Side-chain requirements of a nanobody against a bacterial HPF/RaiA protein

The nanobody covers a surface of β-strands and adjoining loops on an HPF/RaiA family ribosome-associated protein from an Acidobacteriota bacterium. Arginines lie there among serines and aliphatic side chains. All structures here are computed, and each swap's effect is inferred from the modelled interface rather than measured.

Target sequence: MRMVIGQSTGWPPGSADLIRTRLEFALGRFAGRVRSLRVSCTDVNGARGGVDKRCLISIRLTRSHRVIVIDDVDADHAIAIDRAAHRAARAVARAVEWEHDWRVTPR

Starting nanobody: QVQLQESGGGLVQAGGSLRLSCVASGRTFDLDLHVWFRQAPGKERKFVAAIEDGATSYAESVKGRFTISRDNAKNTVHLQMNSLKPEDTAVYYCHSFDQSTAAQYWGKGTQVTVSS

Numbering is sequential along each chain, with no antibody scheme. Swaps are always in the binder, and each step is compared with the baseline, the best design so far.

The first step changes Asp32 to Asn in CDR1 and Phe97 to Tyr in CDR3, and is computed to be strongly unfavorable. Asp32 forms a salt bridge with target Arg38, while Phe97 rests on target Val4, Gly6, Arg38 and Ser40. The variant has no reliable placement, and either the lost charge or the added hydroxyl could be responsible.

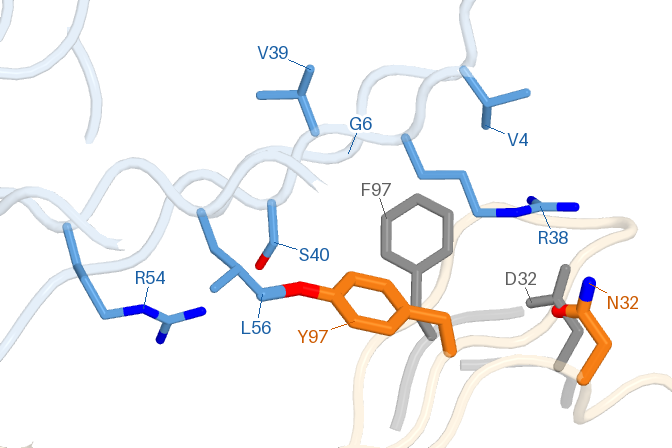
Asp32 to Asn and Phe97 to Tyr near target Val4, Arg38 and Ser40, with old side chains gray, new ones orange and target residues blue. Dashes in these pictures mark polar contacts in a single prediction; the description keeps to bonds found in a majority of the models.

Swapping Phe97 to Asp and Gln99 to Glu, both in CDR3, is expected to reduce affinity greatly. The phenyl ring's packing surface disappears, and Gln99, which hydrogen-bonds to target Arg38, becomes charged. No dependable complex emerges, so adding acids near this arginine is evidently not enough.

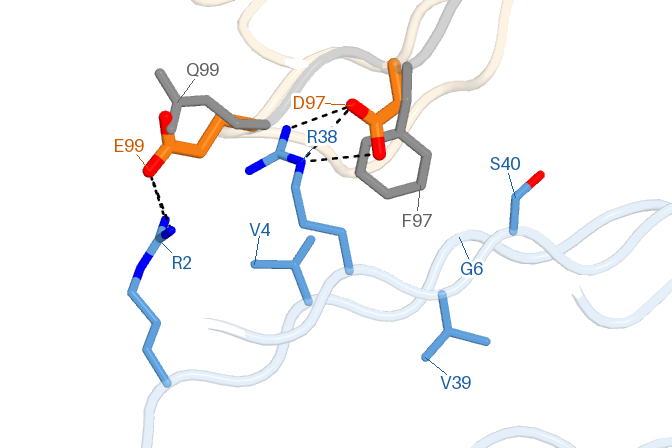
Phe97 to Asp and Gln99 to Glu beside target Val4, Gly6 and Arg38.

In CDR2, Glu52 to His with Asp53 to Lys is computed to be unfavorable. Glu52 pairs with target Arg38 and hydrogen-bonds to target Ser58 and Arg60, the latter grazed by Asp53. The variant's position is uncertain, plausibly because two acids vanish and a positive charge arrives beside the arginines.

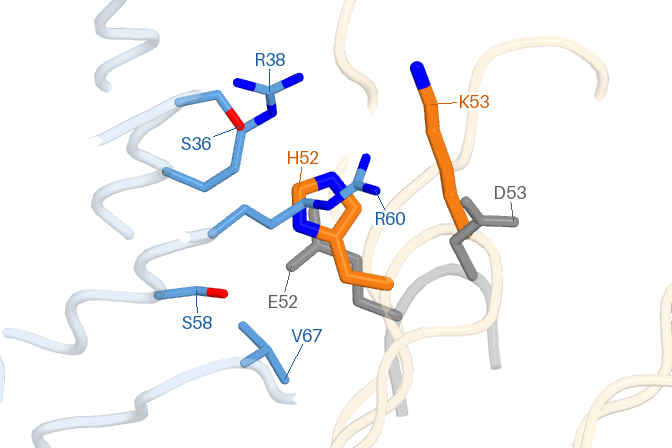
Glu52 to His and Asp53 to Lys with target Arg38, Ser58 and Arg60.

A large drop in affinity is expected from Phe97 to Gly alone. Nothing remains to cover the target patch around Val4 and Arg38, and the model cannot place the binder with confidence. The position appears to need a side chain, although glycine may also loosen the loop.

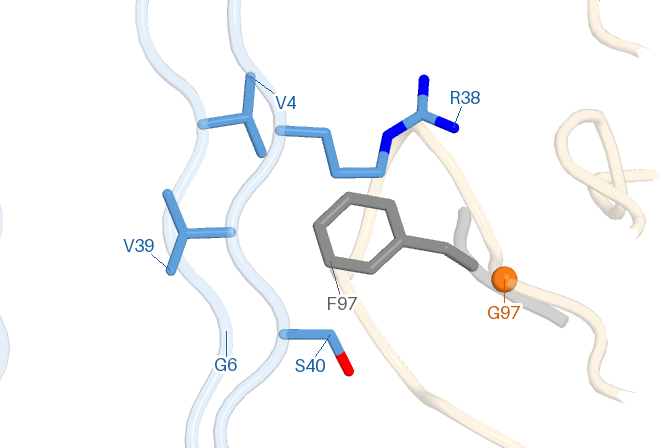
Phe97 to Gly over target Val4, Gly6, Arg38 and Ser40.

Ser57 to Gly in CDR2, together with Gln99 to Pro, is computed to be strongly favorable. Gly57 gives up most of serine's contact with target Val67, but neighboring binder Thr56 gains a backbone-to-backbone hydrogen bond to that residue. Pro99 still leans on target Arg38, without glutamine's hydrogen bond. Binder Leu33 now packs on this arginine too, while Asp32 loses its salt bridge. Glycine may let the backbones approach and proline may stiffen CDR3, but their contributions cannot be separated. Both enter the baseline.

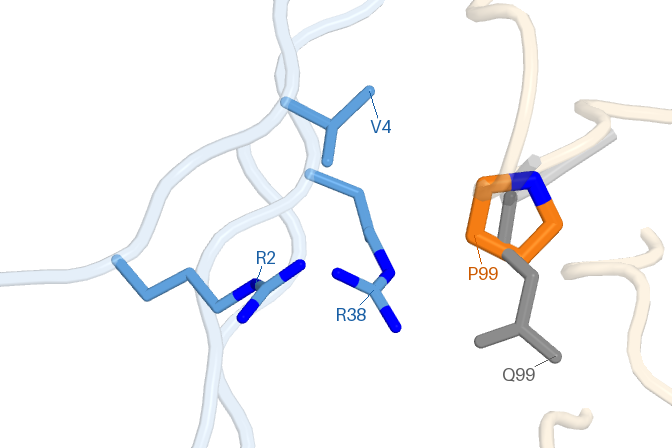
Gln99 to Pro beside target Arg2, Val4 and Arg38.

Changing Gly57 to Pro and, in CDR3, Ala102 to Val is expected to reduce affinity sharply. The original residues only brush the target, Gly57 at Val67 and Ala102 from Val4 to Gly6. With no trustworthy model of the variant, a distorted CDR2 backbone and crowding by valine both remain possible.

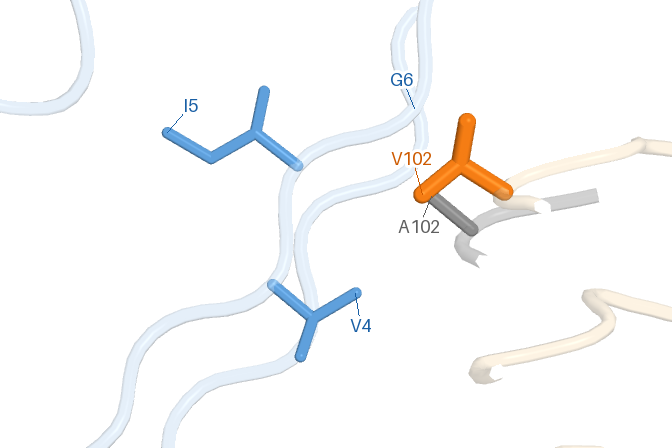
Ala102 to Val next to target Val4, Ile5 and Gly6.

The CDR1 swaps Leu33 to Tyr and Val35 to Trp are computed to be highly unfavorable. Leu33 lies against target Arg38 and Ser58, and Val35 just reaches target Leu56. The variant finds no convincing fit, perhaps because two aromatic rings exceed the available space.

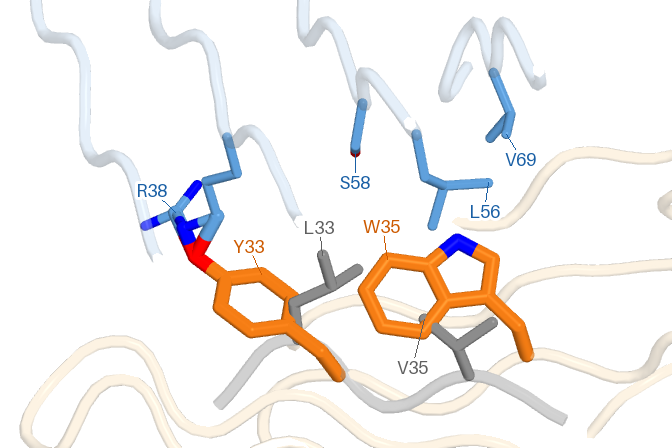
Leu33 to Tyr and Val35 to Trp facing target Arg38, Leu56 and Ser58.

On its own, Gly57 to Tyr is expected to reduce affinity substantially. A large ring replaces glycine's light touch on target Val67, and the complex is no longer reliably modelled. Bulk here may obstruct the adjacent backbone pairing.

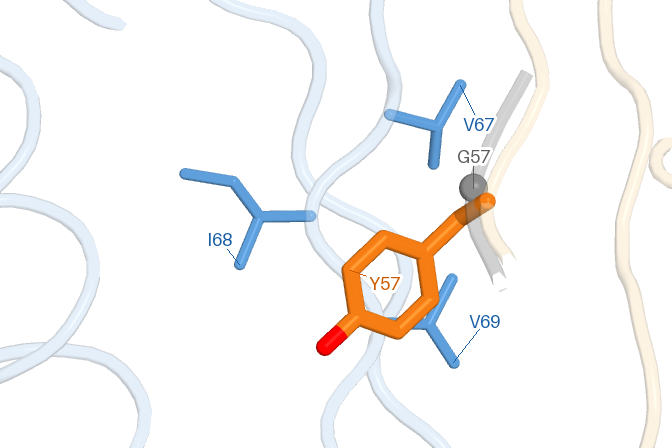
Gly57 to Tyr alongside target Val67, Ile68 and Val69.

The single swap Phe97 to Leu is computed to be favorable. Of phenylalanine's four target partners, leucine keeps firm contact only with Arg38. Binder Gln104, however, now packs on target Gly6 and hydrogen-bonds to the backbone of target Cys41, although binder Ala55 and Pro99 lose some packing. Leucine may supply the hydrophobic cover that glycine lacks while letting CDR3 settle better than the ring does. It is carried forward.

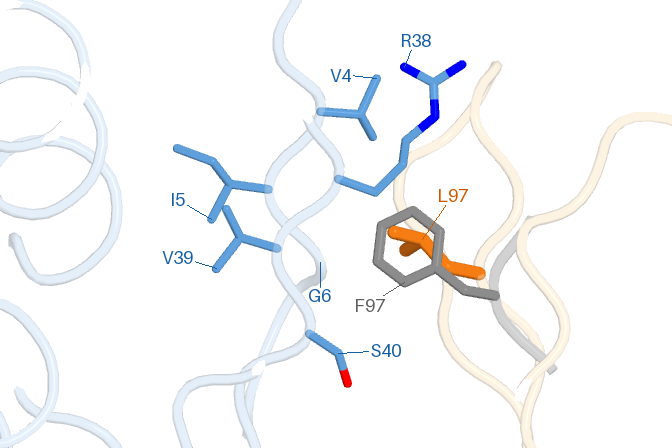
Phe97 to Leu near target Val4, Gly6, Arg38 and Ser40.

For Leu33 to Lys, affinity is expected to fall steeply. Lysine brings a positive charge to where leucine meets target Arg38 and Ser58. Repulsion from the arginine is a likely cause, though the variant's placement is too uncertain to show it.

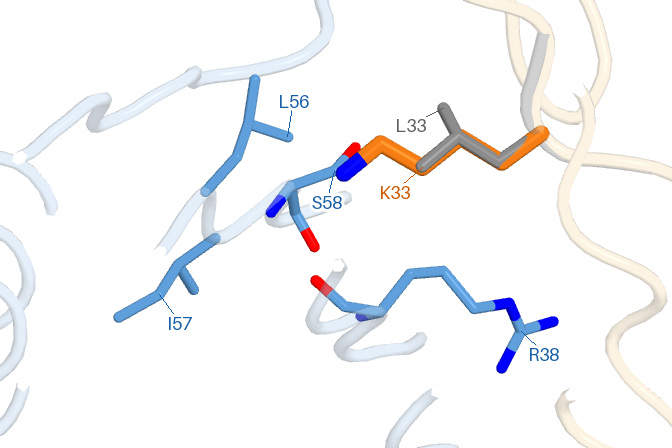
Leu33 to Lys, overlaid on the earlier design's pose, with target Arg38, Leu56 and Ser58.

Combining Leu33 to Val with Pro99 to Gln is computed to be unfavorable. The shorter valine keeps target Arg38 but loses target Ser58. Gln99 hydrogen-bonds to and packs on that arginine, which proline only skims in this baseline. Elsewhere, binder Asp53 loses a salt bridge to target Arg60. That loss may matter, but other contacts form, and the balance does not clearly explain the result.

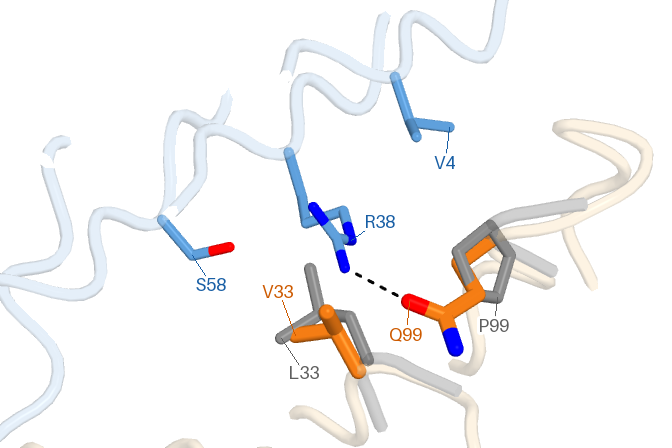
Leu33 to Val and Pro99 to Gln with target Val4, Arg38 and Ser58.

Gly57 to His is expected to reduce affinity markedly. Histidine adds contacts, packing along target Val67 to Val69 and hydrogen-bonding to the Val67 backbone. Yet the binder's framework Phe47 loses its hold on target Leu56 and Asp71, and binder Ala55 leaves target His65. As suggested for tyrosine, bulk here seems to disturb the wider fit.

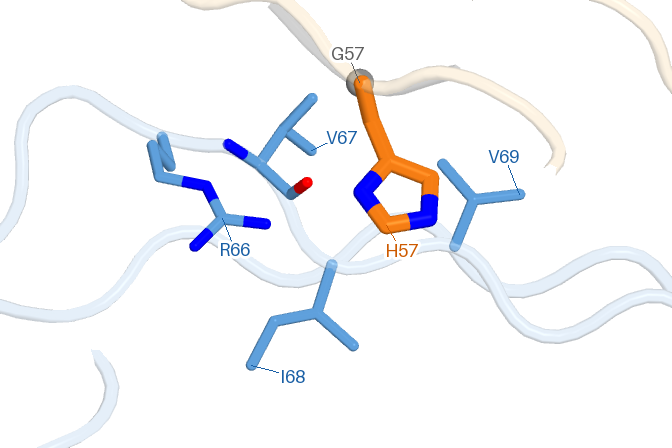
Gly57 to His against target Arg66, Val67, Ile68 and Val69.

Glu52 to Lys, made with Gln104 to Leu in CDR3, is computed to be very unfavorable. The first reverses a charge paired with target Arg38. The second removes an amide from a residue that hydrogen-bonds to target Ser40 and the backbone of target Gln7 and Cys41. Either could explain why no credible complex is found.

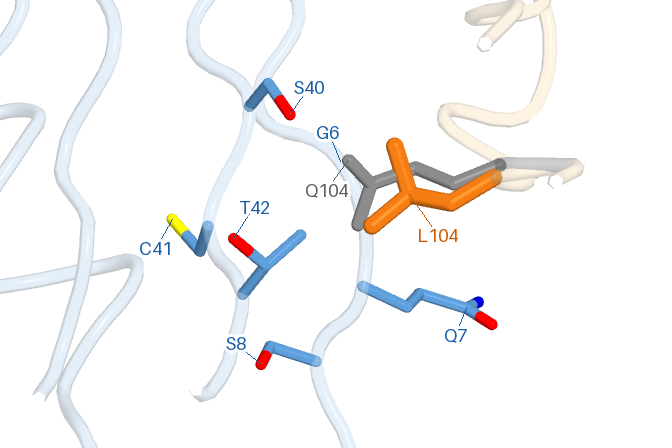
Gln104 to Leu, overlaid on the earlier design's pose, with target Gly6, Gln7, Ser40 and Cys41.

Swapping Leu33 to Thr and, in CDR3, Thr101 to Asn is expected to enhance affinity. Thr33 trades leucine's packing for a hydrogen bond to target Arg38, which also gains one from the backbone of binder Leu31. Binder Glu52 adds a hydrogen bond to target Ser36 and a salt bridge to target Arg60, while binder His95 and Gln104 lose their bonds to target Ser40. Position 101 has no steady target contact before or after, so Thr33 offers the more visible explanation, but it is not tested alone. Both swaps join the baseline.

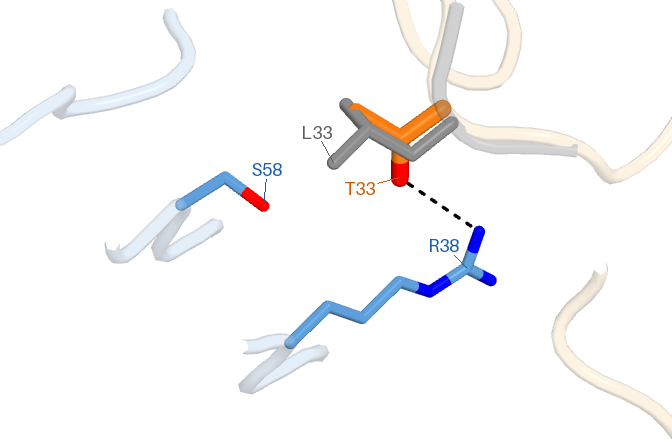
Leu33 to Thr beside target Arg38 and Ser58.

From this baseline, Thr33 to Val with Pro99 to Gln is computed to be strongly unfavorable. Valine has threonine's shape without its hydroxyl and only packs on target Arg38, as both proline and glutamine do at position 99. The bond from binder Leu31 to target Arg38 and the bridge from binder Glu52 to target Arg60 also disappear. This is consistent with the hydroxyl organizing a polar network, though losing proline may contribute.

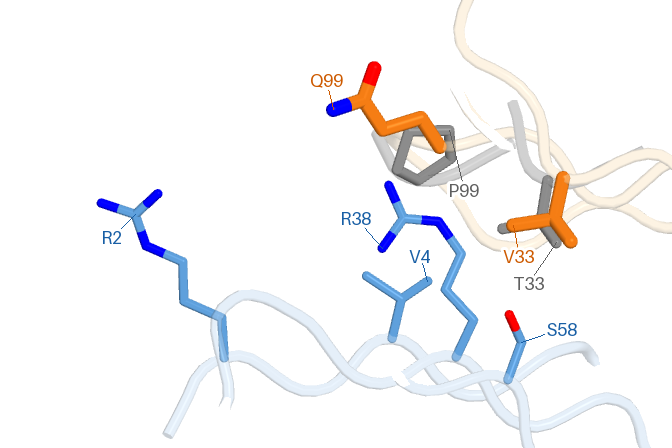
Thr33 to Val and Pro99 to Gln near target Val4, Arg38 and Ser58.

The CDR2 pair Ala50 to Leu and Glu52 to Ile is expected to reduce affinity considerably. Leu50 packs on target Ser58, Val67 and Val69, where alanine makes little contact, and Ile52 also meets target Val67. However, glutamate's bridges to target Arg38 and Arg60 are gone, as are the bonds from binder Leu31 and Thr33 to that first arginine. Extra hydrophobic contact apparently cannot compensate, even with binder Asp32 regaining its salt bridge.

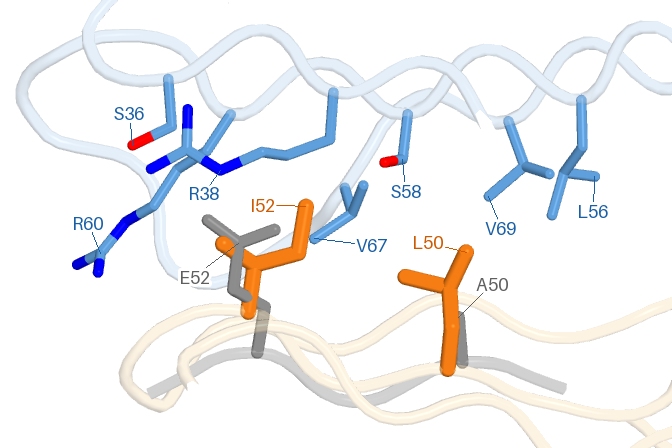
Ala50 to Leu and Glu52 to Ile among target Arg38, Ser58, Arg60, Val67 and Val69.

The best design overall carries Leu33 to Thr, Ser57 to Gly, Phe97 to Leu, Gln99 to Pro and Thr101 to Asn. Its interface is modelled with confidence, and its affinity is expected to be much higher than that of the starting nanobody.

Final nanobody: QVQLQESGGGLVQAGGSLRLSCVASGRTFDLDTHVWFRQAPGKERKFVAAIEDGATGYAESVKGRFTISRDNAKNTVHLQMNSLKPEDTAVYYCHSLDPSNAAQYWGKGTQVTVSS

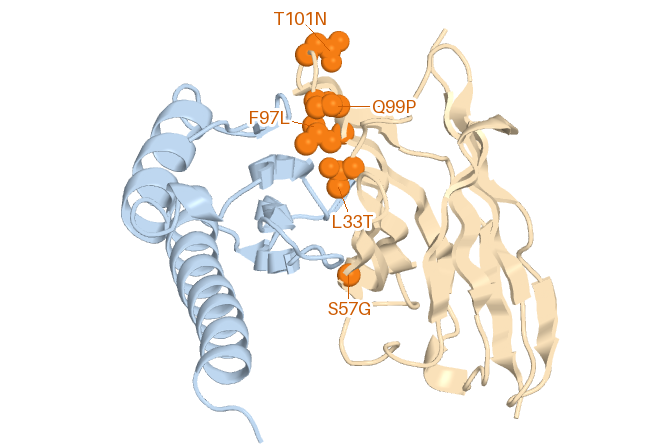
The final complex, with the target pale blue, the binder pale orange and side chains that differ from the start as orange spheres.

The predictions favor a binder built around target Arg38 and Arg60, with acids at binder positions 52 and 53, a small hydroxyl-bearing residue at 33, a medium aliphatic side chain at 97 and proline at 99. Glycine is preferred at 57, next to where binder Thr56 pairs with the backbone of target His65 and Val67. Binder Gln104 offers hydrogen bonding to the backbone of target Gly6 and Cys41, and the framework's Phe37 and Phe47 cover target Leu56 and Val69. Of these preferences, only those at 57 and 97, and the rejection of lysine at 33, rest on single swaps. The predictions disfavor positive charge near the arginines, bulk at 57, an empty position 97, and exchanging the polar network around Glu52 for hydrophobic packing.